The target is a cyclic diguanosine monophosphate-binding protein.

Target sequence: MDERRHFTRVQFIAPAQIDIDNKRISSRVWDISLHGILLAMPEEFTPTMGQSLKLTIPLSDDVDIQMQAEVQRINAISLGLVWHNIDVESLIHLRRLVELHSPHSLNKELEELWQEM

Starting nanobody, numbered sequentially along the chain: QVQLQESGGGLVQPGGSLRLSCAASGFTFSLSILSWVRQAPGEGREWVSGINVPQDITDYADSVKGRFTIARDNVKNTLYLLMDSLKSDDTAVYYCAKVRDVFSGSTFKPKVSWGQGTQVTVSS

Structure prediction before any mutation:
């Protein structure tokens, strides 16, 4: 079954780091799903279809998502990845990230936070 | 290091409009809870508006509802406050604040980070 058909993609704009061949390359996430990641095409990087790389997505100072991902799509402006190895903590964060961008509902926690401001 | 820089304040007549900007860096902007807070001379801080960026949930103090709009640009890492129908009561220094990250590995709430502020003066 096509993995793309089973995973909702959400827009998520954030920095990302690619680690390959002892180089660290900066990029940006444009959208993400439980299995796939779309990056802006990094400068100074020539991807190859099927290439494996390490992707790190910082979510805060002390939380990130780390995965081993494979290049599935290349075009002039973007790089499409699908992970093939991800630890449990990163997967939990990835799931929460996707759920945060799903539609609905007022967050009571936010209302309490504003009152503390 | 969290950095927040406000701009766009100034002198405006009652009924006028301004757009404030807050350029942000040093954190994952698109996963942040951000706010505008103002302080009038001789008074305490008053919360104006807030946004949960990843969920696109906004809220406003009653005193500004229908007149002010909070917005953001996740590509430019910039928070905005669009102010319409300004009144003399809106005169204050306006601060951009990062209230917290949505993701945290700690149970302690982080300290709110503040910008330097931008002066808005509404005067006839």

All structures and binding outcomes here are computational predictions, and none was measured.

## Positions 50 and 106

The first mutant put glutamate in place of the binder's Gly50 (CDR2) and glycine in place of Ser106 (CDR3). The old residues only grazed target Trp114 and Asp62, respectively. It scored far below the starting design, our initial reference, and gave no reliable pose. A charge beside a hydrophobic patch may have been responsible, but the substitutions were not separated.

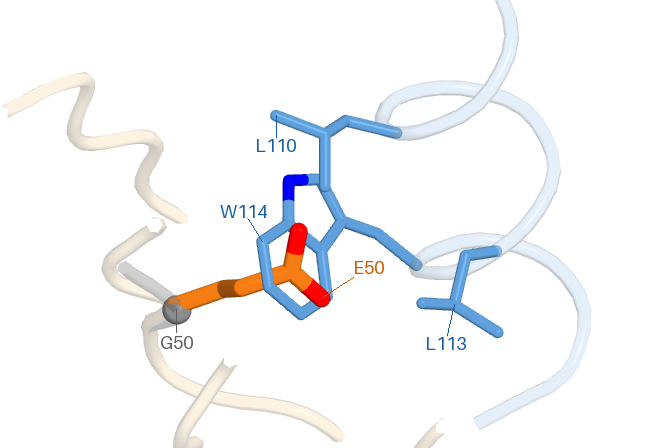
Glutamate (orange) in place of Gly50 (gray), overlaid on the reference pose, with target Leu110, Leu113 and Trp114 in blue. Only one of the repeated predictions is pictured each time, with dashes for its possible hydrogen bonds; the text goes by what most predictions agree on, which may be fewer bonds.

## Position 28

In CDR1, valine went in place of Thr28, which hydrogen-bonded to the backbone of target Pro58. This was predicted to strengthen binding, and the mutant became the reference. Val28 packed against target Leu59, although binder Ile33 lost its packing on target Leu110, Leu113 and Trp114. Valine is shaped like threonine with a methyl for the hydroxyl, so this spot seemed to reward nonpolar contact over the hydrogen bond.

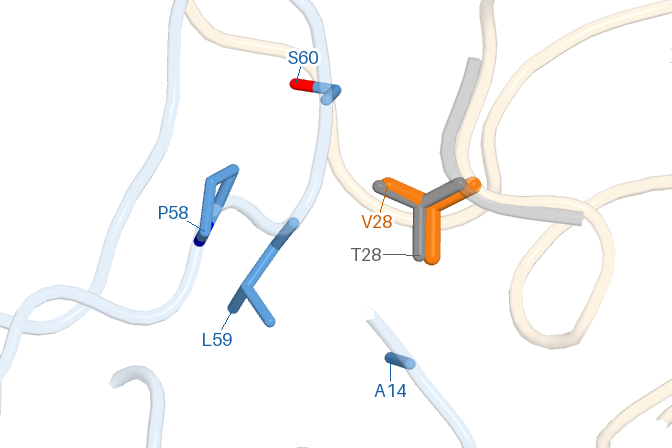
Valine in place of Thr28, beside target Ala14, Pro58, Leu59 and Ser60.

## Position 53

Next came alanine in place of Val53, a CDR2 residue with no consistent target contact. The mutant scored above the reference and replaced it. Ala53 made no consistent contact either, but binder Pro54 now rested on target Leu100, and binder Gln55 traded packing on that leucine for a hydrogen bond to its backbone. Val28 also reached target Pro58. The smaller side chain may have let the loop settle differently.

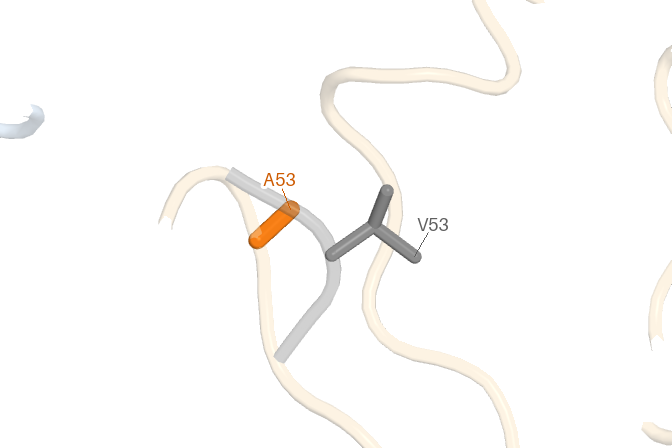
Alanine in place of Val53, with the old binder overlaid on the new pose and no target residue near enough to draw.

## Position 55

Serine was tried in place of Gln55, which reached from CDR2 to hydrogen-bond with the backbone of target Leu100 and Ser102 and lay against His101 and Pro103. Predicted binding weakened sharply, and the complex could not be modelled with confidence. Serine was probably too short to make the same bonds.

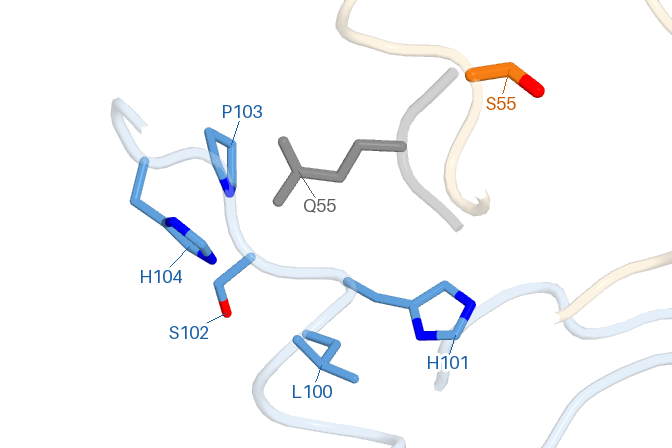
Serine in place of Gln55, overlaid on the reference pose near target Leu100 through His104.

## Positions 28 and 100

This mutant combined threonine in place of Val28, which contacted target Pro58 and Leu59, with lysine in place of CDR3's Arg100, which just brushed target Leu113. It scored far below the reference, with no dependable pose. Giving up the valine plausibly contributed, though the lysine's share was unknown.

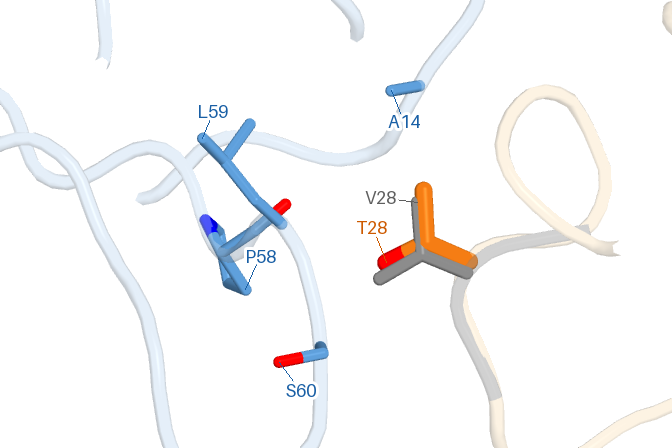
Threonine in place of Val28, overlaid on the reference pose by target Pro58 and Leu59.

## Position 31

Isoleucine went in place of Leu31, a CDR1 residue nestled against target Phe12, Leu59 and Leu97. The substitution was predicted to weaken binding greatly. No convincing pose emerged. Isoleucine matches leucine in size but branches nearer the backbone, suggesting that this hydrophobic site was particular about shape.

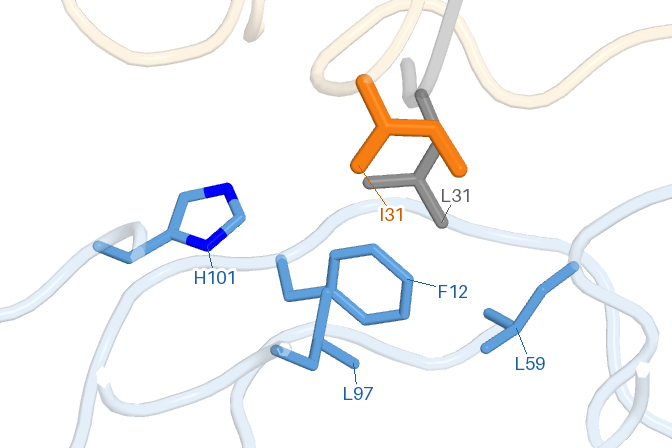
Isoleucine in place of Leu31, among target Phe12, Leu59, Leu97 and His101.

## Positions 99 and 105

CDR3 received isoleucine in place of Val99 and asparagine in place of Gly105. The valine had touched target Leu113 and Met117, while the glycine's backbone hydrogen-bonded to target Asp62. Scoring above the reference, this mutant was carried forward with both substitutions. Ile99 packed only against Met117. Asn105 kept the backbone bond and added one from its side chain to the backbone of Asp62. That extra bond was a plausible source of the gain, but neither substitution was tested alone.

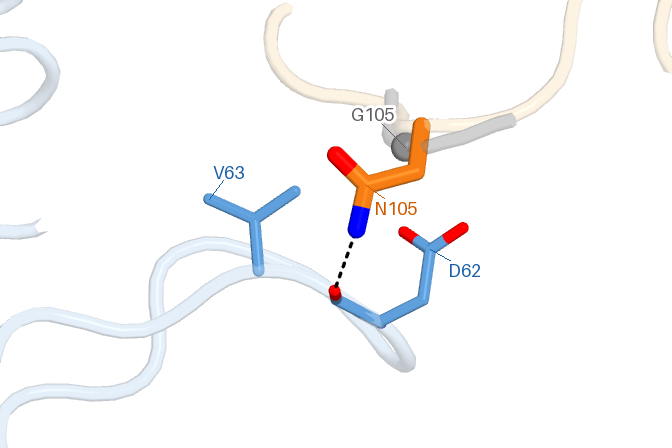
Asparagine in place of Gly105, beside target Asp62 and Val63.

## Position 57

Methionine was put in place of Ile57 in CDR2, which by then only skimmed target Asn107 and Leu110. The mutant scored about level with the reference, so isoleucine stayed. Met57 found no lasting contact, consistent with a peripheral position that contributed little.

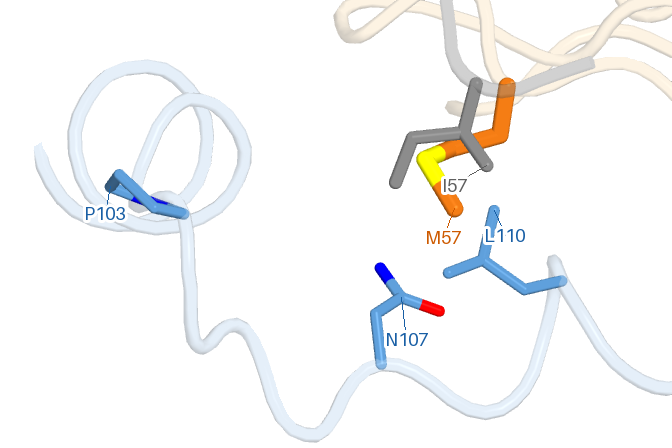
Methionine in place of Ile57, near target Pro103, Asn107 and Leu110.

## Position 109

In CDR3, tyrosine went in place of Lys109, which lay against target Glu116 and formed a salt bridge with it. The result scored far below the reference and had no trustworthy pose. A neutral aromatic ring cannot supply that charge pairing, which likely explained the loss.

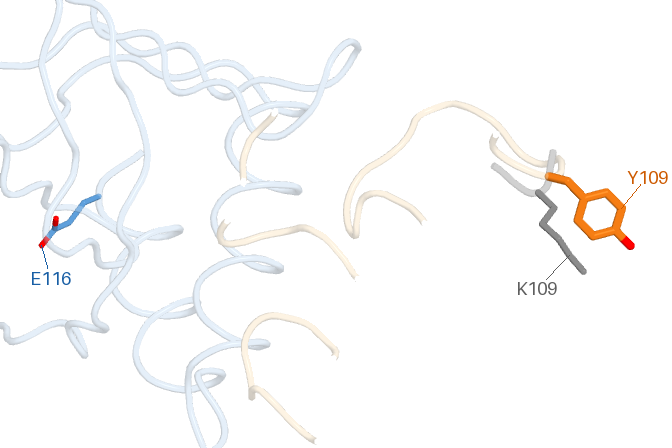
Tyrosine in place of Lys109, opposite target Glu116.

## Position 50

Valine was tried in place of Gly50, which made only marginal contact with target Trp114. A large weakening of binding was predicted. Val50 reached target Leu113, but the binder lost Trp47's packing on target Trp114, Gln55's bond to target Ser102 and Ile99's packing on target Met117. A side chain here seemed to act as a wedge, which would also fit the earlier glutamate mutant.

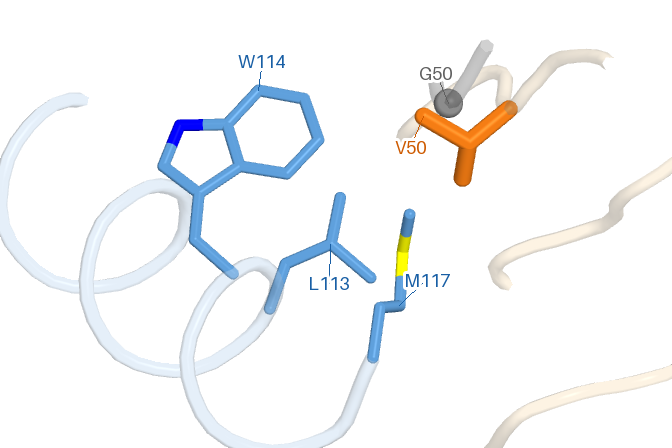
Valine in place of Gly50, facing target Leu113, Trp114 and Met117.

## Position 102

The next mutant carried tryptophan in place of Val102, a CDR3 residue in light contact with target Arg96 and Leu100. It scored far below the reference and could not be placed reliably. Such slight contacts explained little, though the bulky indole may have disturbed the loop beside binder Phe103.

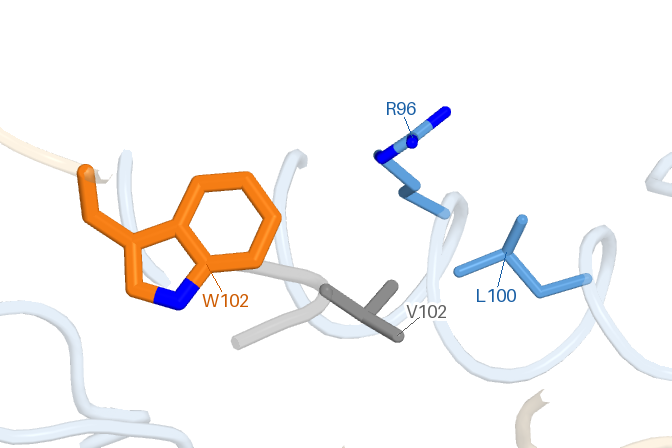
Tryptophan in place of Val102, overlaid on the reference pose by target Arg96 and Leu100.

## Positions 102 and 109

Lysine in place of Val102 was paired with serine in place of Lys109, changing both the light contact with target Arg96 and Leu100 and the salt-bridge partner of target Glu116. Together they were predicted to weaken binding severely, leaving the pose uncertain. Serine, like tyrosine, could not keep the bridge, and the new lysine may have been repelled by Arg96. Either could have mattered.

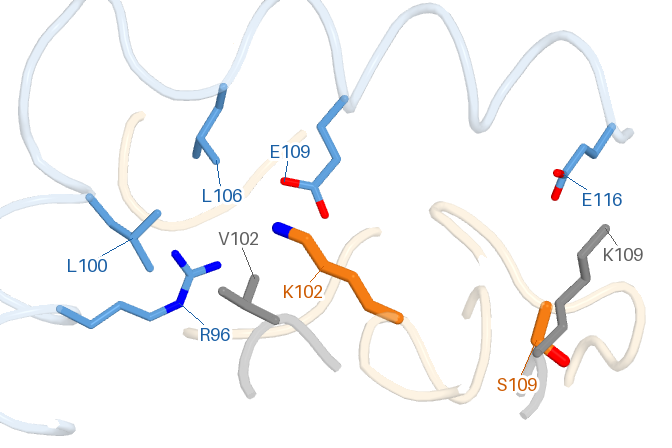
Lysine in place of Val102 and serine in place of Lys109, overlaid on the reference pose with target Arg96, Leu100 and Glu116.

## Position 103

Asparagine went in place of Phe103 in CDR3. The ring sat among target Leu59, Val63, His93, Arg96, Leu97 and Leu100, and the residue's backbone hydrogen-bonded to target Ser60. This mutant scored far below the reference, without a credible pose. A small polar amide would presumably have left that largely hydrophobic pocket unfilled.

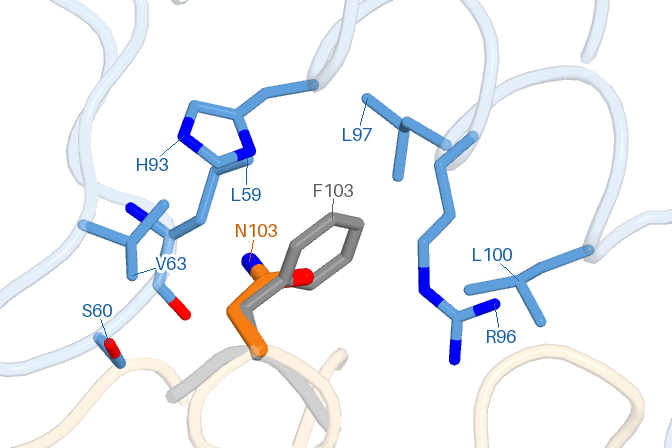
Asparagine in place of Phe103, overlaid on the reference pose among target Leu59, Val63, His93, Arg96, Leu97 and Leu100.

## Position 52

In CDR2, glutamate was put in place of Asn52, which rested on target Leu110. Binding was predicted to weaken. Glu52 held no stable contact, framework Trp47 came away from target Trp114 and Met117, and binder Ile99 also lost Met117. A carboxylate probably suited this nonpolar helix face poorly.

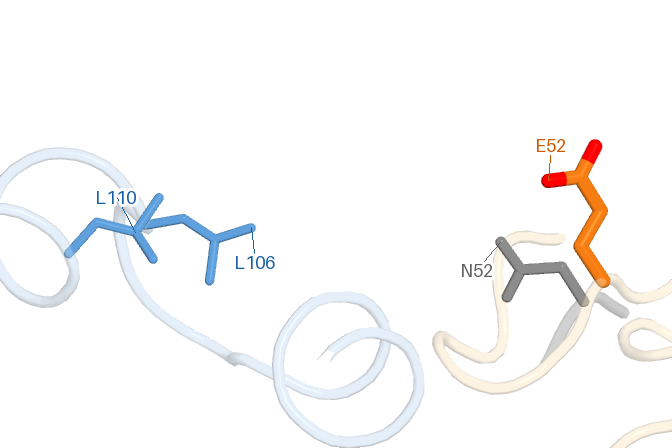
Glutamate in place of Asn52, near target Leu106 and Leu110.

## Position 31 again

Tryptophan was tried in place of Leu31, still seated against target Phe12, Leu59 and Leu97. The mutant scored far below the reference, and its pose was unresolved. Taken with the isoleucine result, this suggested a site that accommodated neither extra bulk nor different branching.

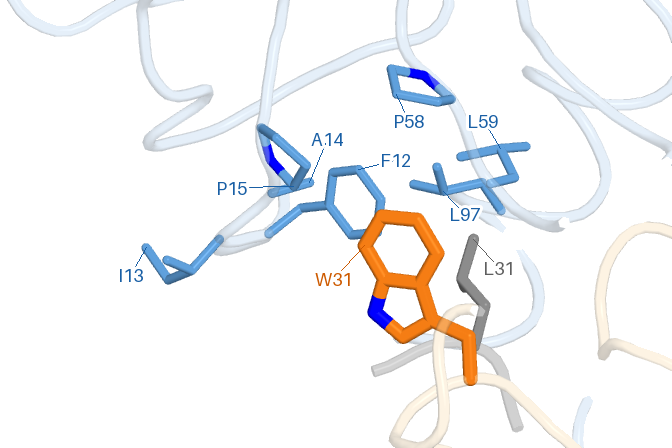
Tryptophan in place of Leu31, with target residues including Phe12, Leu59 and Leu97.

## Positions 33 and 100

Valine in place of Ile33 (CDR1) came with threonine in place of Arg100. In the current reference, Ile33 contacted target Leu113 and Trp114, while Arg100 lay against target Leu113 and Glu109, forming a salt bridge with the latter. Predicted binding was much weaker, and no pose was well supported. Both side chains became shorter and one lost its charge, so lost packing, the lost bridge or both could have been responsible.

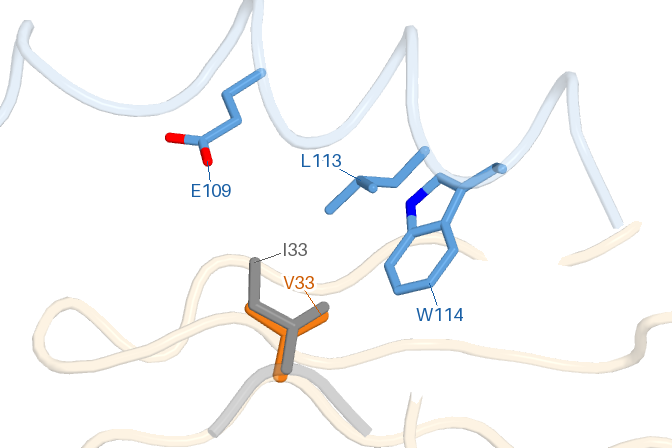
Valine in place of Ile33, overlaid on the reference pose by target Glu109, Leu113 and Trp114.

## Positions 28 and 105

Two starting residues returned: threonine in place of Val28, which touched target Pro58 and Leu59, and glycine in place of Asn105, which hydrogen-bonded to target Asp62. The mutant scored far below the reference and lacked a reliable pose. The direction agreed with the earlier gains, but the contacts did not explain the size of the drop, since the starting design had formed a modelled interface with both residues.

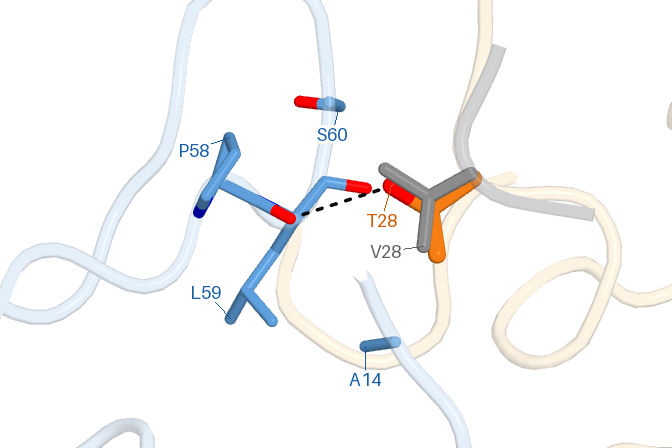
Threonine in place of Val28, beside target Ala14, Pro58, Leu59 and Ser60.

## Position 52 again

Tyrosine went in place of Asn52, the binder's contact with target Leu110. This scored below the reference. Yet Tyr52 packed against target Leu110 and Trp114 and hydrogen-bonded to that tryptophan and to the backbone of target Glu111. The added contacts did not account for the outcome, though both tyrosine and glutamate may simply have been too long for the site.

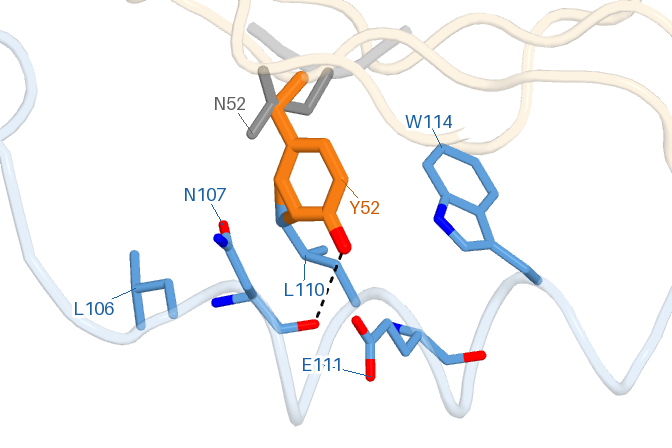
Tyrosine in place of Asn52, near target Leu110, Glu111 and Trp114.

## The resulting design

The best design carried valine in place of Thr28, alanine in place of Val53, isoleucine in place of Val99 and asparagine in place of Gly105. It scored far above the start, and its interface was predicted with moderate confidence.

Final sequence: QVQLQESGGGLVQPGGSLRLSCAASGFVFSLSILSWVRQAPGEGREWVSGINAPQDITDYADSVKGRFTIARDNVKNTLYLLMDSLKSDDTAVYYCAKIRDVFSNSTFKPKVSWGQGTQVTVSS

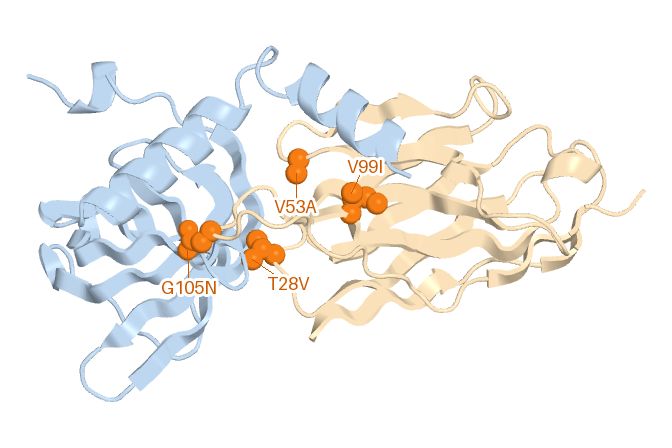
The final complex, with the target pale blue, the binder pale orange and the side chains that differ from the start as orange spheres.

## What the predictions favored

The predictions favored closely fitted hydrophobic side chains around target Leu59 and Leu97: phenylalanine at binder position 103, leucine at 31 and valine at 28. A second nonpolar surface, formed by target Leu110, Leu113, Trp114 and Met117, was covered by binder residues including Ile33, Trp47, Asn52 and Ile99. There the models preferred glycine at 50 and a compact, neutral residue at 52.

Around these patches, the favored polar residues were a glutamine at 55, long enough to reach the target backbone, and a positive lysine at 109, opposite target Glu116. Binder Asn105 and Arg100 paired with target Asp62 and Glu109, respectively, though their value was tested only in double mutants. Alanine was preferred to valine at 53, apparently through its neighbors.

The predictions argued against reshaping binder Leu31, making Phe103 small and polar, shortening Gln55, removing the charge of Lys109, or adding bulk or charge at 50, 52 and 102, even where a larger side chain offered new contacts.